# Reading a Nanobody Against a Bacterial Polymer-Forming Cytoskeletal Protein

The target is a polymer-forming cytoskeletal protein from Bacteria, and the chain shown may be one domain of it.

Target sequence: MSEGNPKGNLFVGAGVTANGTMTAPGLIVIDGAVDGVLNASAIDITRNGIVKGETTATNIRVAGQLMNTSTAHQSLLIEATGEVTGDITYGDLEIQKGGNISGTIISTPPKR

The binder is a nanobody, numbered here sequentially along the chain shown.

Starting nanobody sequence: EVQLVESGGGLVQAGGSLRLSCVASGITLENLILAWYRQPPGNERDWVATIVEEDEFYADSVKGRFTVSRDNAKNTLYLQMNSLEPEDTATYYCWDMDNRIWGQGTLVTVSS

Predicted structure:
């Protein structure tokens, strides 16, 4: 339960390639390439973003590529340009026309 | 009903400035993850800027020229666009990531 402290956020910009484990209590925006582990409250993978490894957040929006293992505890939104592949777990799923999801897909409705 | 309504678009010459507004109704914008996206003619929607709490993130193509801000008293998200270029021509959308709501868009045309 947070009180008065700002959340930490992370931005991986275009042209950046990052490897490792990145944890942010707030938002991670990926406009570059990540190979590793992402943990955040929200993750926004833009059209330029490429993520592989293990991605976990409450809400995930994907307009780029998200590969290997991903968990969106509440919502996964796949935009028209988005591709999500691998082992995928979500609460709610929304896919825009043109988006793609494939692999092992498990729906776990969010707790109230 | 939750709505986001953009305004402030128009025709402007290269080098000019515009300020876009996104007024929310049915929700309070404070503490939300809010973003601007744009869709150039004939292309897919691209990320422009995101604001969460006091942190701002920008796409490389607009960094230093565009500023995102929020006025909680007016329940309004802003995008100040300076040094506009013809490549900035697009329909601009505001996005509420928490509630997964898009606005209807406002057209910005930058003439050379």
């Amino acid at each position: 339960m947070s009180e008065g402290n700002p959340k930490g956020n992370l931005f991986v910009g275009a042209g950046v390639t990052a490897n490792g484990t990145m944890t942010a209590p707030g938002l991670i925006v990926i406009d570059g390439a990540v190979d590793g582990v992402l943990n955040a409250s929200a993750i926004d993978i833009t059209r330029n973003g490429i993520v592989k490894g293990e991605t976990t957040a409450t809400n995930i929006r994907v307009a780029g590529q998200l590969m290997n293992t991903s968990t969106a505890h509440q919502s996964l939104l796949i935009e028209a340009t988005g591709e999500v592949t691998g082992d995928i777990t979500y609460g709610d799923l929304e896919i825009q026309k043109g988006g793609n999801i494939s692999g092992t897909i498990i729906s776990t409705p969010p707790k109230r | 009903e939750v709505q986001l309504v953009e305004s402030g678009g128009g025709l402007v010459q290269a080098g000019g400035s515009l300020r876009l507004s996104c007024v929310a109704s049915g929700i309070t914008l404070e503490n939300l993850i809010l973003a601007w996206y744009r869709q150039p003619p004939g292309n897919e929607r691209d990320w422009v800027a995101t604001i969460v709490e006091e942190d701002e993130f920008y796409a490389d193509s607009v960094k230093g020229r565009f500023t995102v801000s929020r006025d909680n008293a007016k329940n309004t998200l802003y995008l100040q666009m300076n040094s506009l270029e013809p490549e900035d021509t697009a329909t601009y959308y505001c996005w509420d990531m928490d509630n997964r709501i898009w606005g209807q868009g406002t057209l910005v045309t930058v003439s050379s």

Everything that follows, structures and outcomes alike, is computed rather than measured: these are in silico predictions of binding, drawn from a model's interface score.

## 1. Tyr58 in CDR2

The starting design is our first reference. Its Tyr58 lies at the edge of the contact, making only a slight touch on the target's Phe11. What happens if this large aromatic residue becomes a small polar one, Y58S?

The mutant ranks worse, and the reference stays as it is. The model no longer places Ser58 confidently against the target, so there are no new contacts to read. One inference is that serine is too small and too polar to replace even a light touch on a phenylalanine.

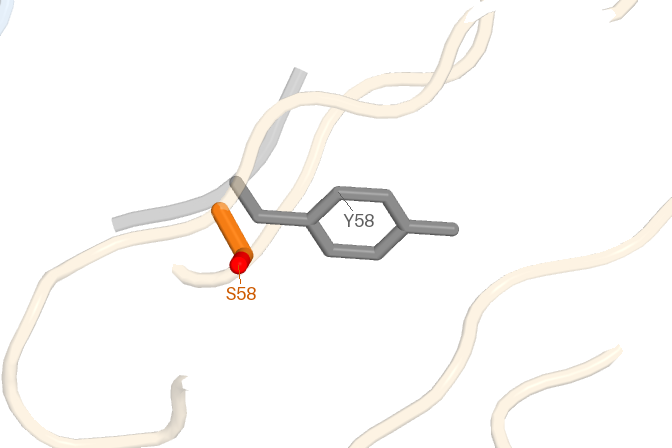
Close-up of Y58S, with the old side chain in gray and the new one in orange; no target residue, which would be blue, is close enough to be drawn. Here and below, any dashes link polar atoms that lie close in one sampled model; the text goes by what most predictions agree on, which may be fewer bonds.

## 2. Phe57 in CDR2

Next door, the binder's Phe57 rests against the target's Asn9, Phe11 and Leu27. Does the site need a ring here, or will any greasy side chain do? Consider F57I.

The change is disfavored by the calculation, and the reference is kept. Ile57 has no reliably modelled position, so its contacts can't be compared. Isoleucine is hydrophobic too, which suggests that the flat aromatic ring, and not greasiness alone, matters here.

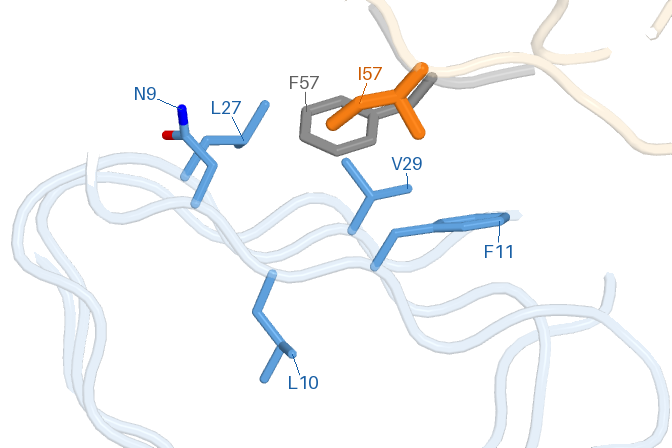
Close-up of F57I, with the target's Asn9, Leu10, Phe11, Leu27 and Val29.

## 3. Phe57 again

Suppose a ring is kept but made polar, at the same position and against the same three target residues. What does F57H do?

It is predicted to bind more weakly, so Phe57 remains. Again the model gives no trustworthy placement for the new side chain. The likely reason is polarity: histidine has a ring, but a poor one to set against Phe11 and Leu27.

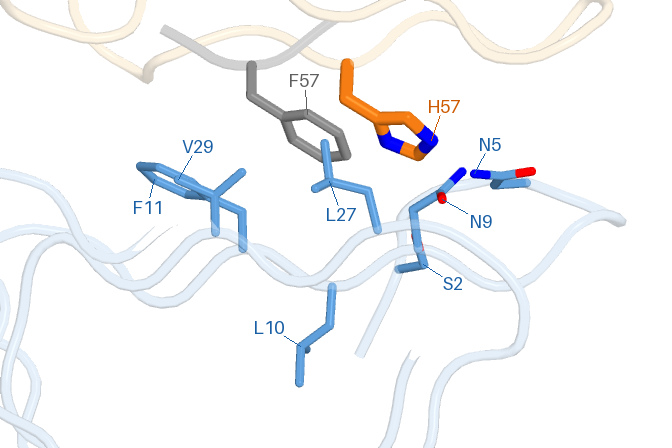
Close-up of F57H, with the target's Ser2, Asn5, Asn9, Leu10, Phe11, Leu27 and Val29.

## 4. Arg100 in CDR3

In CDR3, the binder's Arg100 lies against Ser75, on a strand of the target. No salt bridge is modelled for it. Is its charge worth anything, then? R100I removes it.

By the score the mutant is level with the reference, which is not replaced. Ile100 sits against both Asn59 and Ser75, while the binder's Met97 gains contacts with Ile43 and Asp44. It seems that the arginine's charge adds little that the model can detect here.

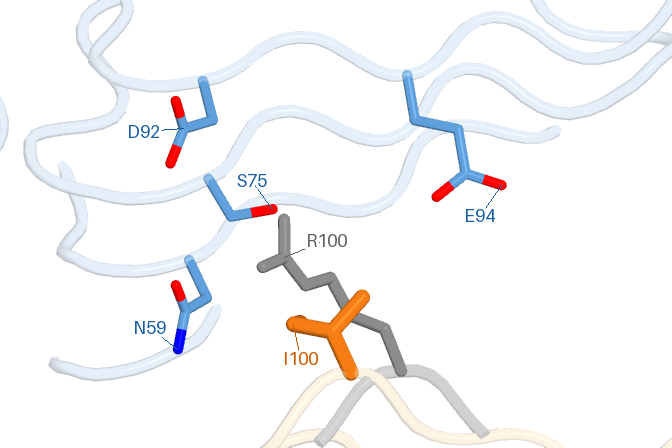
Close-up of R100I, with the target's Asn59, Ser75, Asp92 and Glu94.

## 5. Val52 in CDR2

The binder's Val52 packs against the target's Leu27, a hydrophobic pair. The polar Asn9 lies nearby, in a loop. Which neighbor is the better partner? V52H puts the question to the model.

The mutant is superior by the score, and it becomes the new reference. His52 hydrogen-bonds to Asn9 and packs on it, the Leu27 contact is no longer seen at this position, and Met97 adds a contact with Asp44. A polar side chain that can hydrogen-bond probably suits asparagine better than valine does.

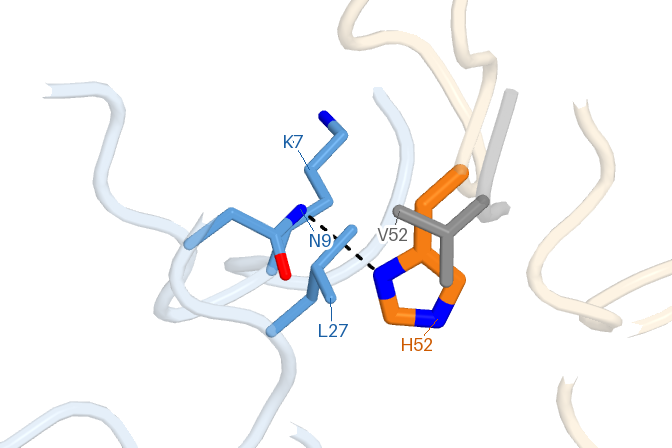
Close-up of V52H, with the target's Lys7, Asn9 and Leu27.

## 6. Met97 in CDR3

With His52 in place, the binder's Met97 touches Ala42 and Asp44, both on target strands. How much more could a broad aromatic side chain do from the same spot? The change is M97W.

It ranks far better, and the reference now carries both His52 and Trp97. Trp97 keeps Ala42 and Asp44 and reaches Asn59 and Arg61 as well. Elsewhere Thr50 and Phe57 gain packing on Leu27, and Arg100 on Asn59. There are losses too: Tyr37 gives up its hydrogen bond to Arg61, Trp95 its packing on Arg61, and Trp47 its contact with Asp31. The larger aromatic surface, able to cover several residues at once, is the likely source of the gain.

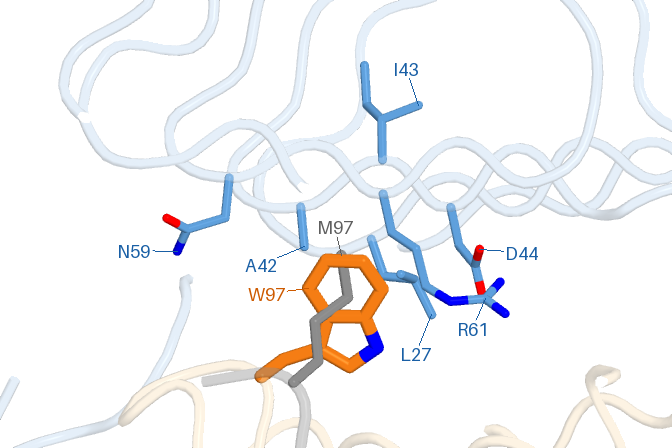
Close-up of M97W, with the target's Leu27, Ala42, Ile43, Asp44, Asn59 and Arg61.

## 7. Ile33 in CDR1

CDR1 contributes Ile33, which packs on the target's Leu27. Isoleucine is branched and compact, methionine longer and unbranched. Does that difference matter in I33M?

The change is expected to enhance affinity, and it joins His52 and Trp97 in the reference. Met33 packs on Gly26, Leu27, Ser41 and Ala42. Thr50 also gains Val29, and His52 gains packing on Lys7 and a hydrogen bond from its own backbone to Asn9. A plausible reading is that the longer side chain stays hydrophobic while covering more of the surface.

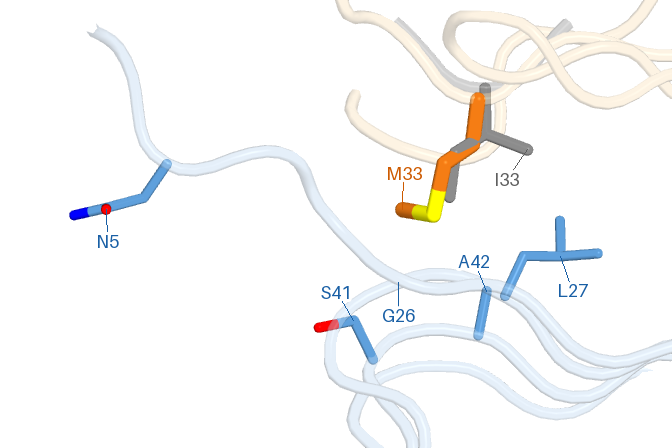
Close-up of I33M, with the target's Asn5, Gly26, Leu27, Ser41 and Ala42.

## 8. Phe57 in the new setting

Phe57 now packs on a wider patch: Asn9, Leu10, Phe11, Leu27 and Val29. With so many neighbors, can leucine fill in? The change is F57L.

The mutant ranks far worse, and Phe57 stays. Leu57 faces the same five residues but only grazes them, and the contact of Thr50 with Val29 and the backbone hydrogen bond of His52 to Asn9 both disappear. Leucine is smaller and has no ring, so it probably can't fill the space that phenylalanine does.

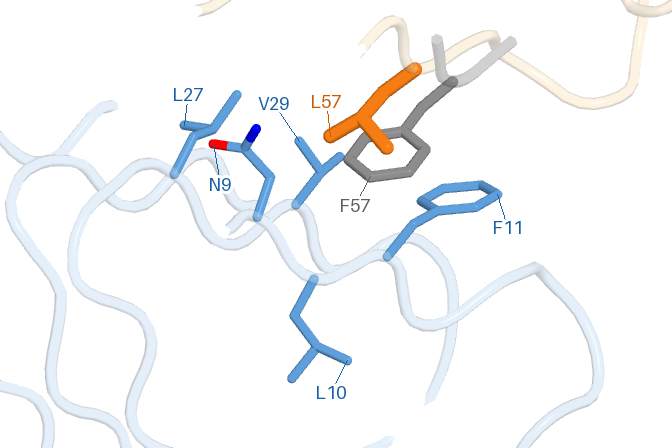
Close-up of F57L, with the target's Asn9, Leu10, Phe11, Leu27 and Val29.

## 9. Glu53 in CDR2

The binder's Glu53 packs on Pro6 and Lys7, in a loop of the target. An acid beside a lysine looks valuable on paper. Is it? E53T takes the charge away.

The calculation sees no real difference, and the reference holds. Thr53 keeps Lys7 and loses Pro6, and the binder's Arg45 now lies near the target's Arg61, a pairing of like charges. Since no salt bridge is modelled for Glu53, its charge may simply contribute little.

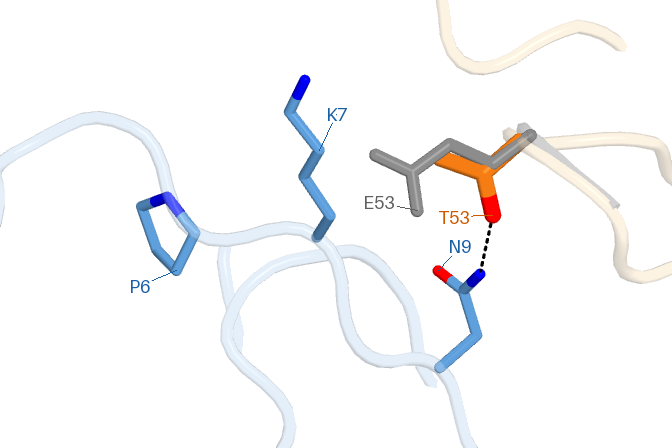
Close-up of E53T, with the target's Pro6, Lys7 and Asn9.

## 10. His52 in the new setting

His52 now packs on Lys7 and Asn9 and hydrogen-bonds to Asn9 through both side chain and backbone. Would a hydrophobic residue of fair size serve as well? Take H52L.

It is predicted to bind much more weakly, and His52 stays. The new side chain has no dependable pose. Leucine's side chain can't hydrogen-bond to Asn9, which is the simplest explanation on offer.

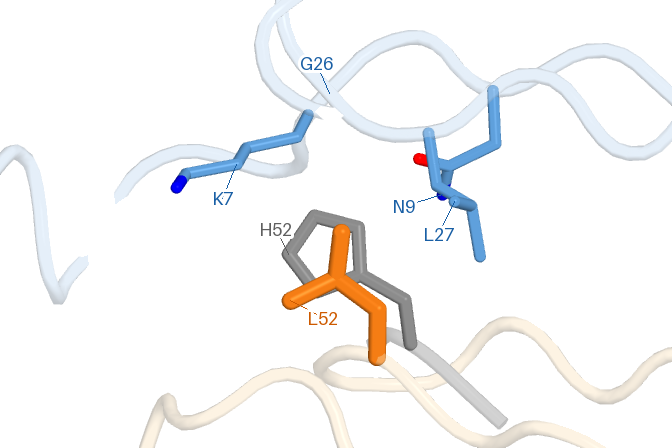
Close-up of H52L, with the target's Lys7, Asn9, Gly26 and Leu27.

## 11. Trp97 reversed

Trp97 packs on Ala42, Asp44, Asn59 and Arg61, and its backbone hydrogen-bonds to Asn59. Now that His52 and Met33 are both present, is the tryptophan still needed? W97M puts the old residue back.

The mutant is far inferior by the score, so Trp97 remains. Met97 keeps only Ala42 and Asp44. Tyr37 recovers its hydrogen bond to Arg61 and Trp95 packs on Leu77, but Thr50 loses Leu27, His52 loses Lys7, and Asp55 loses its packing on Asn9. The smaller, non-aromatic side chain likely leaves too much uncovered.

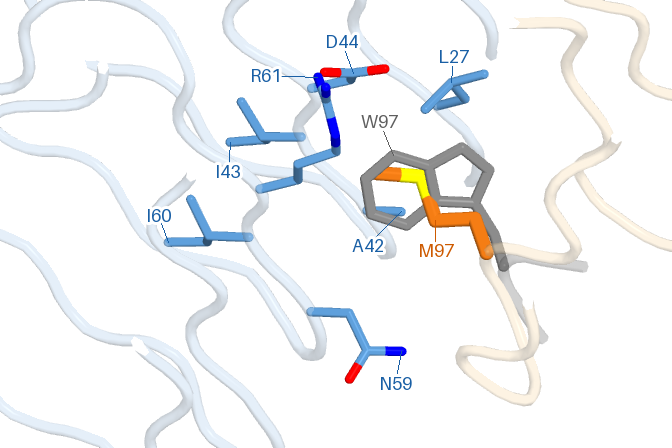
Close-up of W97M, with the target's Leu27, Ala42, Ile43, Asp44, Asn59, Ile60 and Arg61.

## 12. Met33 in CDR1

Met33 covers Gly26, Leu27, Ser41 and Ala42. If a longer side chain suits this spot, what about a bulky aromatic one, M33F?

The change is expected to reduce affinity, and Met33 is retained. Phe33 actually keeps all four contacts and adds Asn5, to which Asn31 and His52 also make new contacts. In exchange, His52 loses Lys7 and its backbone hydrogen bond to Asn9, and Trp97 loses its backbone hydrogen bond to Asn59. Perhaps the rigid ring is bulky enough to disturb its neighbors.

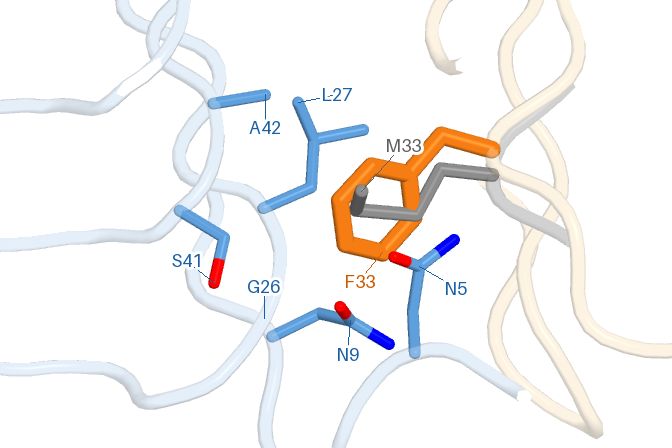
Close-up of M33F, with the target's Asn5, Asn9, Gly26, Leu27, Ser41 and Ala42.

## 13. Tyr58 once more

Tyr58 still makes just a faint contact with Phe11. Serine has been tried here; what of a side chain that is hydrophobic but not aromatic, as in Y58I?

The two rank about equally, so nothing is carried forward. Ile58 touches Phe11 as faintly as tyrosine does, and Arg45 again comes near Arg61. Some hydrophobic bulk may be all that this position asks for.

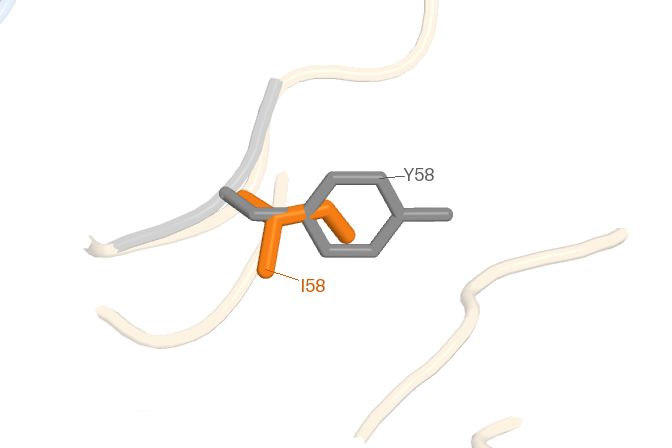
Close-up of Y58I; no target residue is close enough to be drawn.

## 14. Glu53 and a large ring

Back to Glu53, against Pro6 and Lys7. Can a much larger aromatic residue find more to hold in this loop? The change is E53W.

The score barely distinguishes mutant from reference, and Glu53 stays. Trp53 packs on Lys7, its side chain hydrogen-bonds to the backbone of Asn5, and Glu54 forms a salt bridge with Lys7. Meanwhile His52 loses Lys7 and its backbone hydrogen bond to Asn9, and Asp55 loses its packing on Asn9. Gains and losses may roughly cancel.

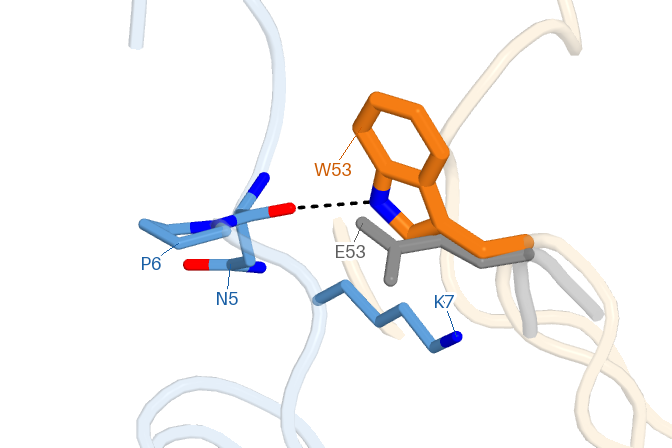
Close-up of E53W, with the target's Asn5, Pro6 and Lys7.

## 15. Glu53 and a smaller ring

What if the ring at this same position, facing Pro6 and Lys7, carries a hydroxyl, as in E53Y?

Once more there is no clear preference, and the reference is unchanged. Tyr53 packs on Lys7, and its side chain hydrogen-bonds to the backbone of Asn5, as does that of His52. Ile27 reaches the target's Met1. Against this, His52 and Asp55 lose the same contacts as with tryptophan, and Arg45 sits near Arg61. The trade again looks even.

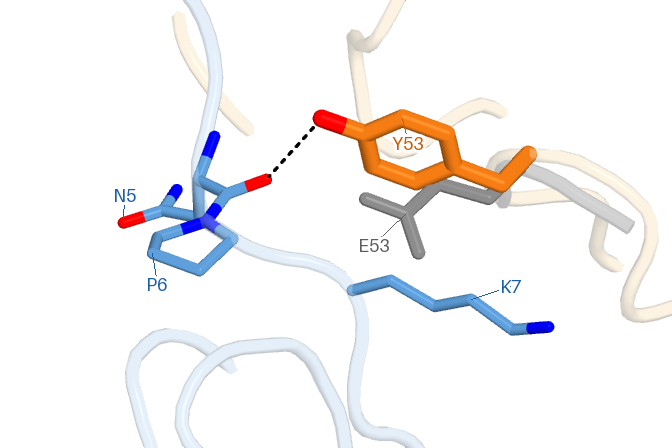
Close-up of E53Y, with the target's Asn5, Pro6 and Lys7.

## 16. Thr50 in CDR2

The binder's Thr50 is small, yet it packs on Leu27 and Val29, two hydrophobic strand residues. Would a longer hydrophobic side chain use them better? T50M tries it.

The mutant is strongly disfavored by the calculation, and Thr50 is kept. Met50 holds both contacts and even adds Asp44, but His52 loses Lys7, Asp55 its packing on Asn9, and Phe57 its contact with Leu10. Methionine may be too large for this spot and push its neighbors out of place.

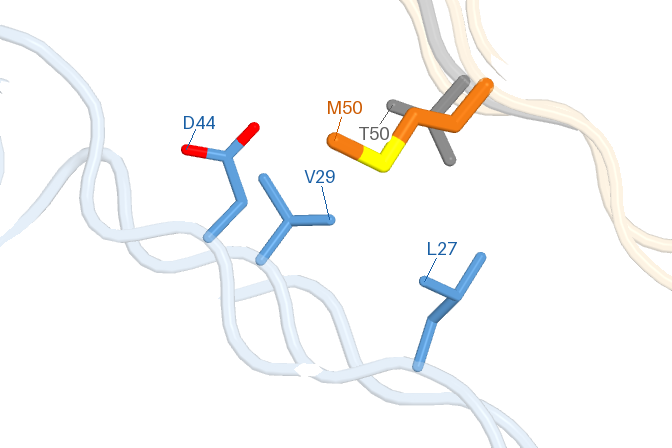
Close-up of T50M, with the target's Leu27, Val29 and Asp44.

## 17. His52 and aromaticity

His52 is a ring as well as a hydrogen-bonding group, held against Lys7 and Asn9. Which of the two properties counts? H52F keeps the ring and drops the polarity.

It ranks far worse, and His52 remains. Phe52 can't be placed with confidence. An aromatic ring alone evidently doesn't satisfy the model, which fits the idea that the side chain's hydrogen bond to Asn9 is what matters.

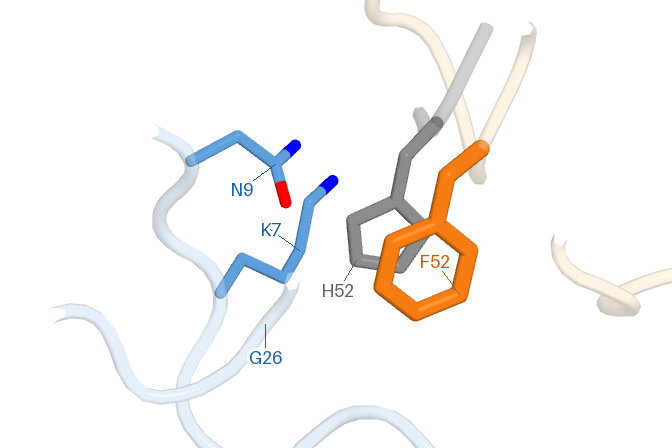
Close-up of H52F, with the target's Lys7, Asn9 and Gly26.

## 18. Arg100 made small

Arg100 now packs on Asn59 and Ser75. Both are polar, so might a short polar side chain be enough? The change is R100S.

The mutant is predicted to bind more weakly, and Arg100 stays. Ser100 only skims the two residues, and Arg45 is again close to Arg61. Serine is probably too short to pack here.

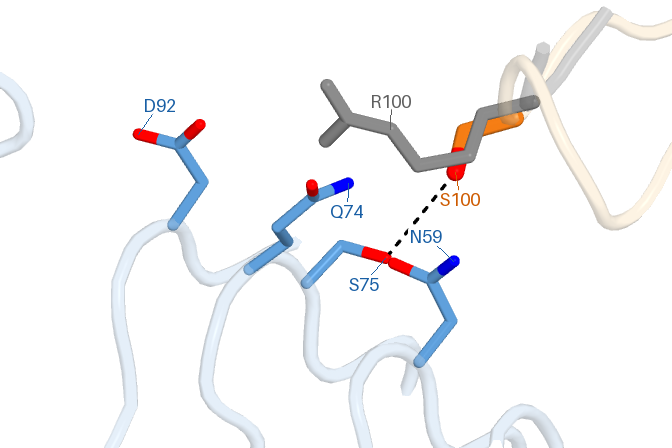
Close-up of R100S, with the target's Asn59, Gln74, Ser75 and Asp92.

## 19. Arg100 and one more methyl

Threonine is serine with an extra methyl group. Does so small a difference matter against Asn59 and Ser75, in R100T?

It ranks on a par with the reference, which is left as it was. Thr100 packs on Asn59, though not on Ser75, and Trp102 picks up Leu77. The added methyl may supply just enough bulk for real packing.

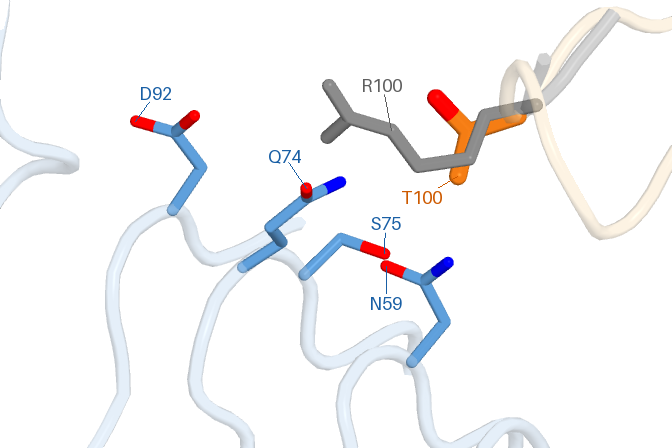
Close-up of R100T, with the target's Asn59, Gln74, Ser75 and Asp92.

## The best design

The best design overall is the reference that has stood since I33M. It carries I33M/V52H/M97W and ranks far better than the starting nanobody.

Final nanobody sequence: EVQLVESGGGLVQAGGSLRLSCVASGITLENLMLAWYRQPPGNERDWVATIHEEDEFYADSVKGRFTVSRDNAKNTLYLQMNSLEPEDTATYYCWDWDNRIWGQGTLVTVSS

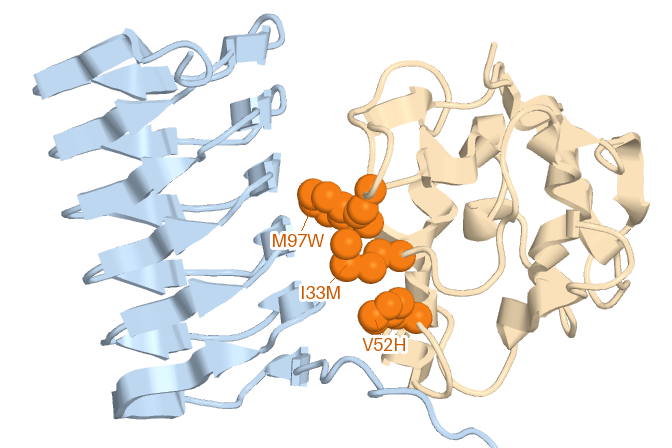
The whole final complex, target in pale blue and binder in pale orange, with the side chains that differ from the start shown as orange spheres.

## What this target wants from a binder

The predictions favor a hydrophobic core with polar contacts at its rim. Position 97 wants a broad aromatic: tryptophan beats methionine in both directions, spanning Ala42, Asp44, Asn59 and Arg61. Position 57 wants phenylalanine over Leu10, Phe11, Leu27 and Val29; isoleucine, leucine and histidine all rank worse. Position 33 favors methionine over both isoleucine and phenylalanine, so an unbranched hydrophobic chain seems to suit Leu27 and its surroundings.

Position 52 wants a side chain that hydrogen-bonds to Asn9. Histidine outranks valine, leucine and phenylalanine, so a purely hydrophobic residue is best avoided there. Position 50 appears to need something small like threonine, though only methionine has been tried against it.

Other positions are more forgiving. Position 53 accepts glutamate, threonine, tryptophan or tyrosine with little change. Position 100 tolerates arginine, threonine and, in the starting design, isoleucine, but serine ranks worse. Position 58 takes tyrosine or isoleucine, while serine fares worse, though that was seen only in the starting design.

The modelled salt bridges of the binder's Asp46 with Arg47 and Arg45 with Glu79, and the packing of its Trp47, were never varied, so their worth remains open. A broader caution also follows: a new contact at the changed residue is no guarantee of a better rank, as T50M and M33F show, because neighboring contacts can be lost at the same time.